Side-chain swaps in a minibinder against an Asgard Roadblock/LAMTOR2 protein

The target was a Roadblock/LAMTOR2 domain-containing protein from the Asgard group.

Target sequence: MSQKIQDLTEILRGLEQGSDVMGSALVTDKGQLICASLHSDVDERAVAAMGAAMLSIGTRVGKVLNSGEMESIEIDGEDSLVIVRHIGKTILIATAPPDAKVGLIDFEIDKAQEEIENLL

Starting binder sequence: MGKVEVPVDVEVFGKPVTVKFTYLNADPAKKEEYRKANRKKLLKLVAGLEAGPEEFEKALKEFQ

Folding the sequences together gives this model.
């Protein structure tokens, strides 16, 4: 495993350890997994494909609305909260409990995003 | 310029889900004009979450 991939993975572990994030993955805008810190039951490749599909949909919505570049997608379901953050040519996908405070998670993801941007 | 949020209520595998898209550097006045003109198209594009590839559907189940 390259040092860059190890450093990125450690950022994801720090996000999980320091917040309500239960797991996260970093993927390319093509749906290729870069690294993950996810529970062993989770299909990492399915998560990566989801992230790319959501970026594609969010990009289409932005074009229709003439709203500029997509920053993030927040999925607020009964069983979980999912945050998708667009970071350069990558996508960070993070999951959290449904009652997690989005503002606190956004703050921690902002810190992780800065670290990820410095490595990419 | 500013931050623009677009919340959409959809149904994913029979459960209600709110999806909120956030965009930077948008003009809020132009956004509202386009939203009114394109409402049905916007709903179809967001509903595309349900029409994604098979792996996408599997990943959504794992988040529930």
């Amino acid at each position: 495993m390259s040092q860059k991939i190890q450093d990125l993975t450690e950022i994801l572990r720090g996000l999980e350890q320091g917040s309500d994030v239960m797991g996260s993955a970093l993927v390319t805008d093509k749906g290729q997994l870069i690294c993950a810190s996810l529970h062993s039951d989770v299909d990492e490749r399915a998560v990566a494909a989801m992230g790319a599909a959501m970026l594609s949909i969010g990009t289409r919505v932005g074009k229709v609305l003439n709203s500029g570049e997509m920053e993030s997608i927040e999925i607020d379901g009964e069983d979980s909260l999912v945050i998708v953050r667009h970071i350069g040519k990558t996508i960070l996908i993070a999951t959290a409990p449904p009652d997690a405070k989005v503002g606190l998670i956004d703050f921690e993801i902002d810190k992780a995003q800065e670290e990820i941007e410095n490595l990419l | 310029m500013g931050k623009v949020e677009v919340p959409v209520d959809v149904e994913v595998f029979g459960k209600p889900v709110t999806v909120k898209f956030t965009y930077l550097n948008a003009d809020p006045a132009k956004k509202e004009e386009y939203r009114k003109a394109n409402r049905k198209k916007l709903l179809k594009l967001v509903a595309g979450l349900e029409a994604g590839p098979e792996e996408f559907e599997k990943a959504l189940k794992e988040f529930q």

All structures and outcomes were computed rather than measured, with effects on binding inferred from how the predicted complexes scored.

The first trial changed the binder's Val17 to Arg, and the result was inferior by the score to the starting design. From the binder's second strand, valine had only grazed the target's Ile75, Asp76 and Gly77. The variant could not be placed reliably on the target, and such faint contacts did not explain why.

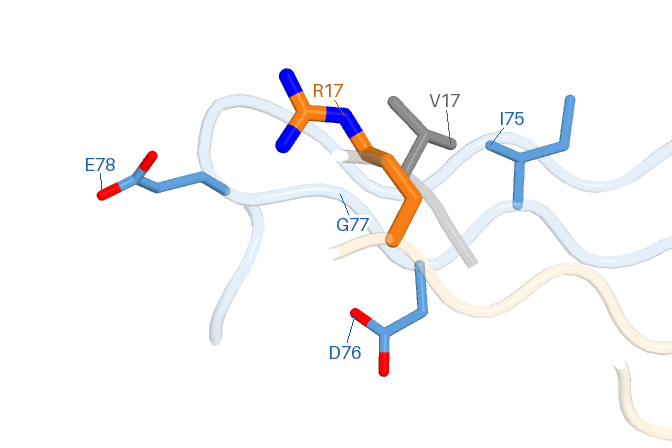
Val17 to Arg near the target's Ile75, Asp76, Gly77 and Glu78, with the old side chain in gray, the new one in orange and target residues in blue. Only one of the repeated predictions is pictured each time, with dashes for its possible hydrogen bonds; a bond that most other predictions lack is treated as absent in the text.

Swapping Lys15 to Leu on the same strand gave a design inferior by the score to the start. Lysine had formed a salt bridge with the target's Asp79, and the variant had no dependable binding mode. Leucine cannot pair with a carboxylate, so it was probably a poor match for this acidic loop.

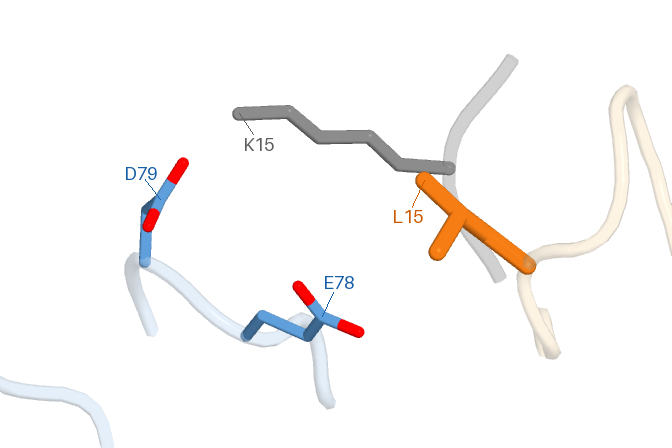
Lys15 to Leu beside the target's Glu78 and Asp79, with the variant laid onto the earlier pose.

Lys3 to Trp, in the binder's first strand, was likewise inferior by the score. It replaced the salt-bridge partner of the target's Glu71 with a bulky, uncharged ring, and the placement of the binder became uncertain. Either the lost charge or the added bulk could have been responsible.

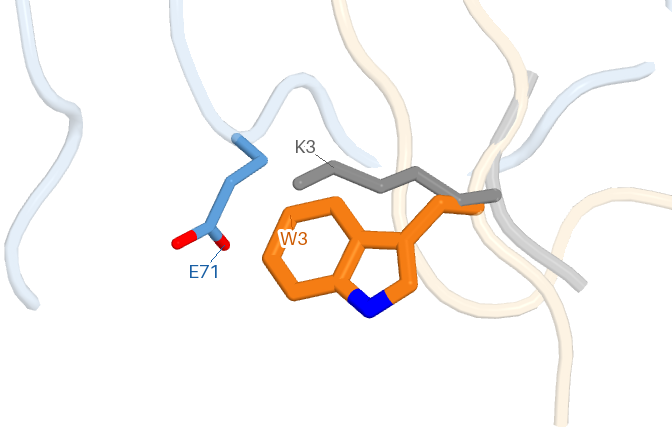
Lys3 to Trp near the target's Glu71.

The fourth trial combined Tyr23 to Asp, Ala37 to Leu and Asn38 to Leu. It was far superior by the score, and all three swaps were carried forward as the running best. In the binder's first helix, Ala37 had made no lasting contact and Asn38 had rested against the target's Val64. Now Leu37 packed against the target's Val61 and Leu65, and Leu38 against Ile57 and Val61, plausibly giving that greasy helix face a better nonpolar partner. On the second strand, Asp23 gave up tyrosine's broad packing and its hydrogen bonds to the backbone of the target's Gly58 and Gly62, bonding instead to the backbone of Gly68 and Glu69. The whole binder shifted, losing the Lys3 salt bridge while its Phe21 reached the target's Met70 and its Asn25 paired with Gly68. This trial alone could not divide the credit among the swaps.

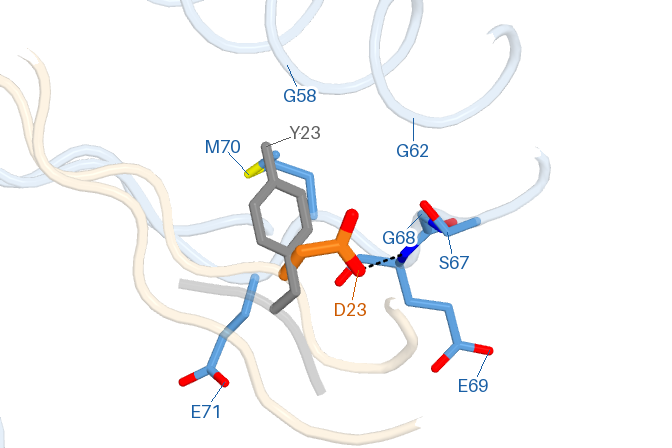
Tyr23 to Asp among the target's Gly58, Gly62 and Ser67 to Glu71.

Against this new running best, Val19 to Gln proved far inferior by the score. Valine had packed on the target's Ile75, whereas glutamine lay against Ile73 and hydrogen-bonded to the backbone of Met54. Farther along the strand, the binder's Thr22 and Asn25 lost backbone bonds to the target's Glu71 and Gly68. A longer, polar side chain seemed ill suited to this hydrophobic site, even with a hydrogen bond to offer.

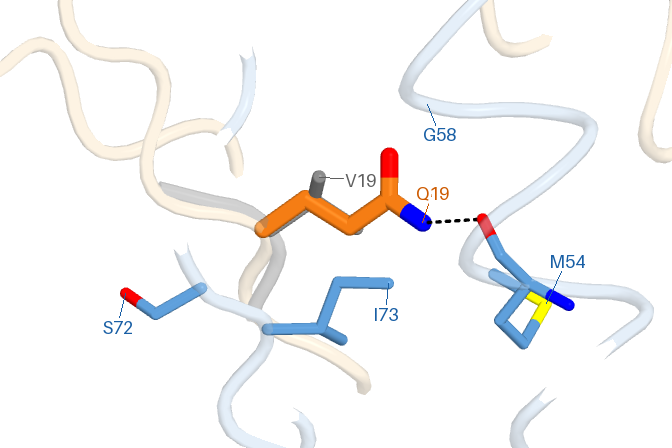
Val19 to Gln near the target's Met54, Gly58, Ser72 and Ile73, with the old binder laid onto the new pose.

Pro16 to Arg, Thr18 to Phe and Leu38 to Phe were then tried together and came out inferior by the score. Position 16 remained at the fringe of the interface, and position 18 kept its backbone bond to the target's Asp76. Phe38 added the target's Gly58 and Met70 to leucine's contacts, but the binder's Phe21 lost Gly58 and its Leu45 lost Ile57. The larger ring may have crowded its neighbors, although its effect was not isolated.

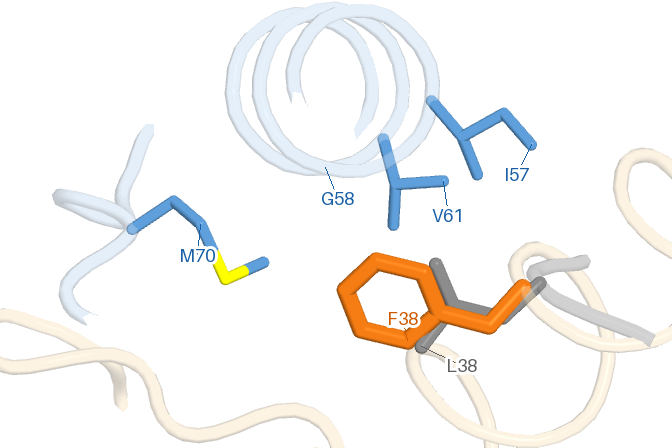
Leu38 to Phe against the target's Ile57, Gly58, Val61 and Met70.

With Asn25 to Gln, the score was essentially unchanged, and asparagine stayed. Both residues bonded backbone to backbone with the target's Gly68, an interaction that needs no particular side chain. Glutamine's extra reach to Glu69 brought no evident benefit.

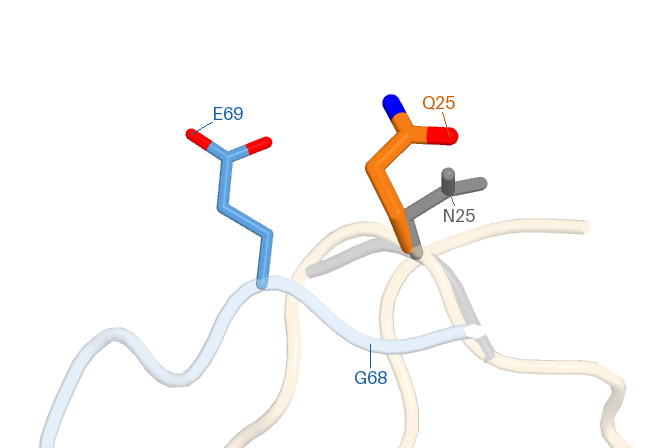
Asn25 to Gln beside the target's Gly68 and Glu69.

The eighth trial, Tyr34 to Leu with Lys41 to Thr and Leu60 to Tyr, was inferior by the score to the running best. Leu34 still met the target's Val61 and Leu65, but the shorter Thr41 kept only Ile57, where lysine had also covered Val61. In the binder's second helix, Tyr60 traded the target's Ala49 for Ala52, Ala53 and a hydrogen bond to the backbone of the target's Lys30. The binder's Leu45 and Phe63 also lost contacts, so thinner coverage of the target helix was a possible cause.

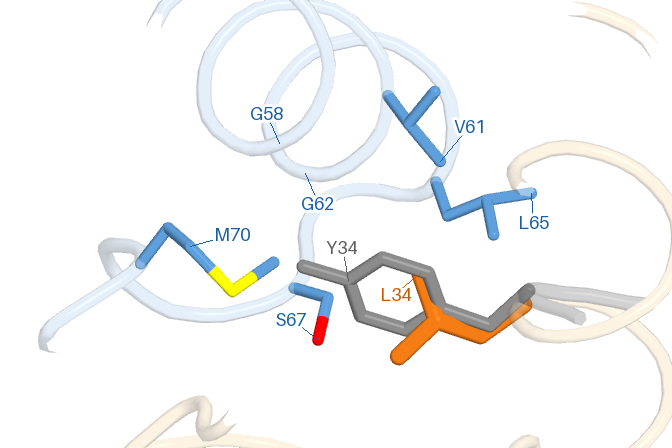
Tyr34 to Leu near the target's Gly58, Val61, Gly62, Leu65, Ser67 and Met70.

Changing Phe21 to Asp made the design far inferior by the score. The ring had sat between the target's helix and strands, touching Ile57, Gly58, Met70 and Ile73. With aspartate, no credible complex was predicted, presumably because a small, charged group could neither fill this nonpolar site nor tolerate burial in it.

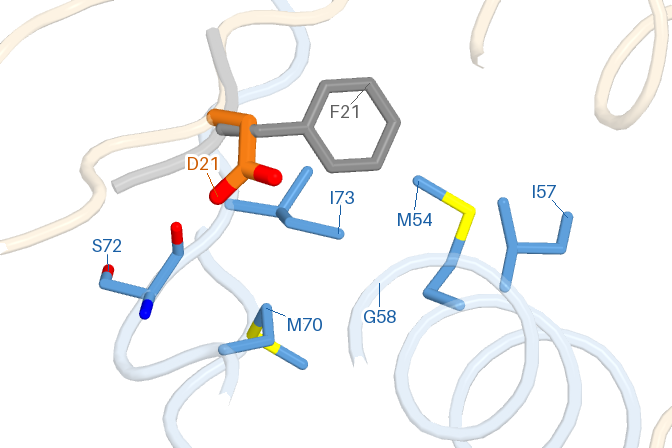
Phe21 to Asp among the target's Met54, Ile57, Gly58, Met70, Ser72 and Ile73.

A variant carrying Lys3 to Tyr, Phe21 to Val and Glu33 to Met was also far inferior by the score. Position 3 had no persistent contact before or after, and position 33 stayed against the target's Leu65. Val21 retained the target's Met70 and Ile73 but fell short of Ile57 and Gly58, while the binder's Leu38 came away from Ile57 and Val61. Alongside the aspartate result, this suggested that position 21 needed bulk as well as hydrophobicity, though the other swaps could have contributed.

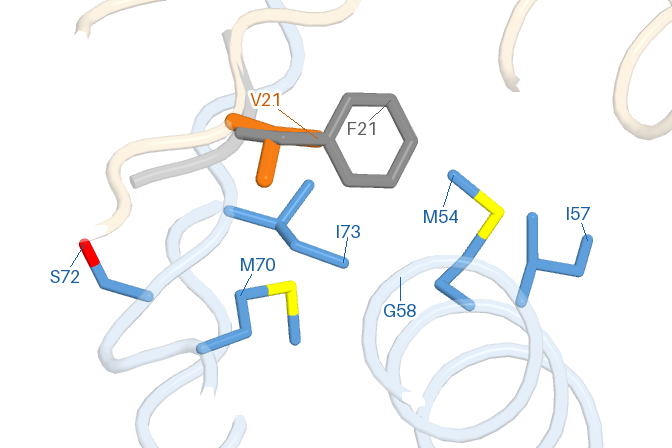
Phe21 to Val among the target's Met54, Ile57, Gly58, Met70, Ser72 and Ile73.

Asp23 to Tyr, the eleventh trial, was far superior by the score and became the running best. Aspartate had bonded to the backbone of the target's Gly68 and Glu69 and packed only on Gly68. The restored tyrosine lay against Gly58, Gly68 and Met70 and hydrogen-bonded to the Gly58 backbone. Glycines leave room for a ring to approach the main chain, which probably favored tyrosine here. The binder's Asp27 and Tyr34 also gained hydrogen bonds to the target's Ser67, and its Lys15 gained a salt bridge to Glu78. Since this design differed from the start only by Leu37 and Leu38, that pair accounted for the net gain.

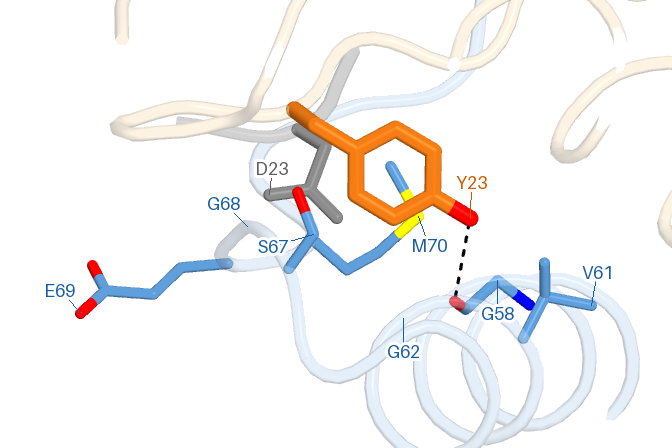
Asp23 to Tyr among the target's Gly58, Val61, Gly62 and Ser67 to Met70.

Tyr34 to Phe scored about level with the new running best and was not kept. Removing the hydroxyl ended this residue's hydrogen bonds to the target's Ser67, while the ring still packed against Val61, Leu65 and Ser67. Those bonds therefore appeared dispensable, as did the bridge from the binder's Lys15 to Glu78, which also disappeared.

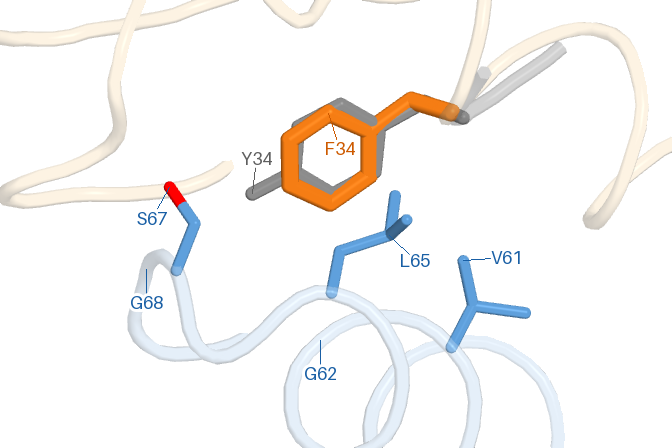
Tyr34 to Phe near the target's Val61, Gly62, Leu65, Ser67 and Gly68.

Lys40 to Ala made no appreciable difference to the score, and lysine was retained. Neither residue at this position in the first helix had regular contact with the target.

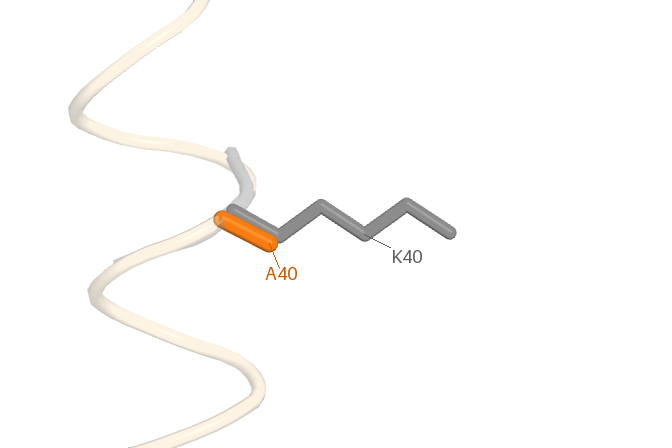
Lys40 to Ala, with no target residue close enough to be drawn.

Together, Val17 to Arg, Leu42 to Tyr and Gln64 to Tyr were far inferior by the score. Arg17 went beyond valine's glancing contacts to pack on the target's Gly77 and form a salt bridge with Asp79. Tyr42 met Met54 as leucine had. Tyr64 exchanged a backbone bond to the target's Arg60 for packing on its Lys30, Ala52 and Ala53 and a hydrogen bond to the Ala49 backbone. Meanwhile, the binder's Phe21 lost Ile57 and its Leu45 lost Met54. The new peripheral contacts may have come at the expense of central packing, but the size of the drop was not clearly explained.

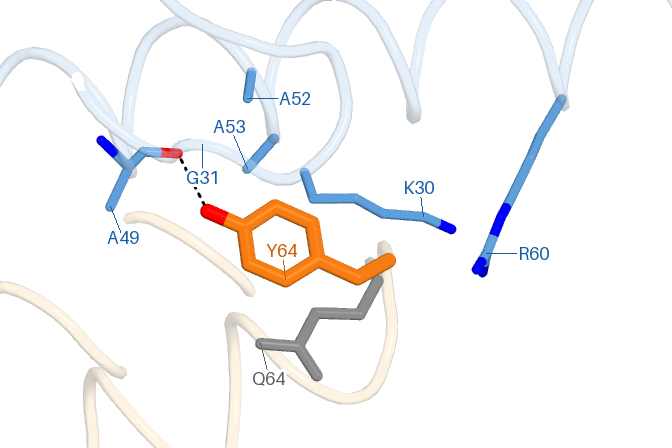
Gln64 to Tyr near the target's Lys30, Gly31, Ala49, Ala52, Ala53 and Arg60.

The fifteenth trial swapped Leu38, Leu42 and Leu60 each to Phe, yielding a design far inferior by the score. Phe38 added the target's Gly58 to its contacts, Phe42 stayed on Met54, and Phe60 moved from Ala49 to Ala52 and Ala53. On the binder's strand, Val19 lost Met54 and Phe21 lost Ile57. The three rings were perhaps collectively too bulky for the helices and strand to settle on the target together.

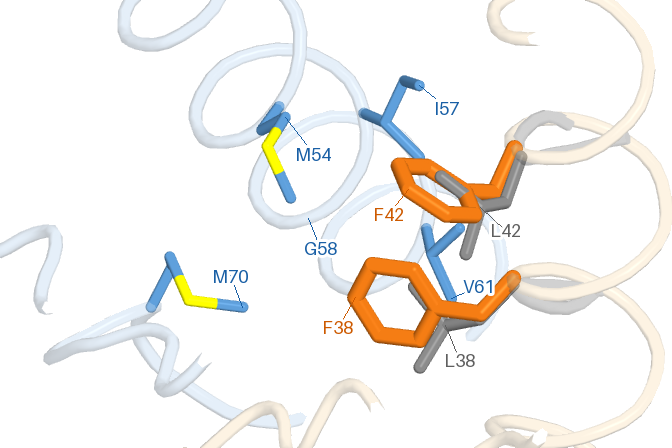
Leu38 to Phe and Leu42 to Phe near the target's Met54, Ile57, Gly58, Val61 and Met70.

Val19 to Gln, Tyr23 to Phe and Tyr34 to Ile, made at once, left the design inferior by the score. Gln19 kept valine's contacts with the target's Met54 and Ile75, but again put an amide in nonpolar surroundings. Phe23 lost the hydrogen bond to Gly58 and touched Gly62 in place of Gly68, while Ile34 kept its packing without bonding to Ser67. The binder's Asn25 and Asp27 also lost their backbone bonds to the target. Glutamine was a reasonable suspect given its earlier showing, but the swaps could not be separated.

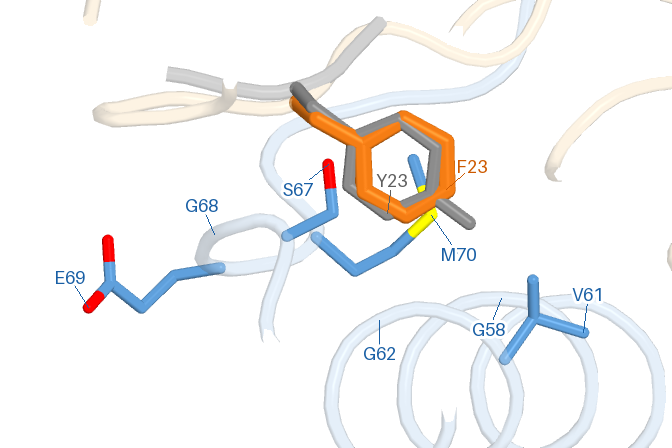
Tyr23 to Phe among the target's Gly58, Val61, Gly62 and Ser67 to Met70.

Leu60 to Val was neither superior nor inferior by the score, so leucine remained. Valine kept the contact with the target's Ala49 and added Ala53, suggesting that either aliphatic residue suited this shallow surface. The binder's Phe21 lost Ile57 and its Leu42 lost Met54 without apparent cost, a caution against blaming any one lost contact for an outcome.

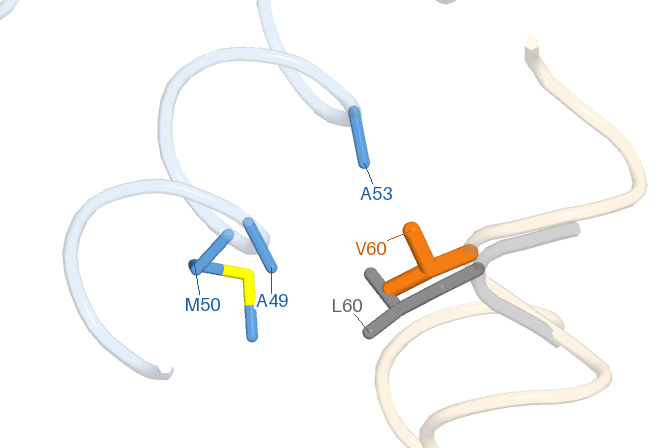
Leu60 to Val beside the target's Ala49, Met50 and Ala53.

The best design overall came from the eleventh trial. It was far superior by the score to the start, had a confidently predicted interface, and retained just two swaps, Ala37 to Leu and Asn38 to Leu.

Final binder sequence: MGKVEVPVDVEVFGKPVTVKFTYLNADPAKKEEYRKLLRKKLLKLVAGLEAGPEEFEKALKEFQ

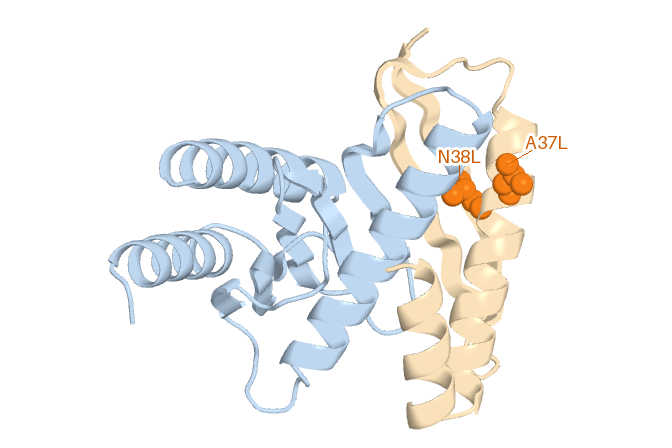
The whole final complex, with the target in pale blue, the binder in pale orange and the side chains that differ from the start as orange spheres.

The predictions favored a binder that paired a strand with the backbone of the target's Gly68 to Asp76 while covering the adjacent hydrophobic helix. On that strand, they favored compact, nonpolar Val19 against the target's Met54 and Ile75, a large ring at Phe21 between Ile57 and Ile73, and Tyr23 over Gly58 and Met70. Lys15 suited the acidic loop around Asp79. In the binder's first helix, the Leu37 and Leu38 pair suited the target's Ile57, Val61 and Leu65, and either aromatic residue tried at position 34 served. Binder positions 25, 40 and 60 tolerated modest changes. The predictions argued against glutamine at 19, aspartate at 21 or 23, arginine at 17 and tryptophan at 3. Less certainly, because these swaps were only tried in combination, they also disfavored shrinking Phe21 or replacing the leucines at 38, 42 and 60 with aromatic rings.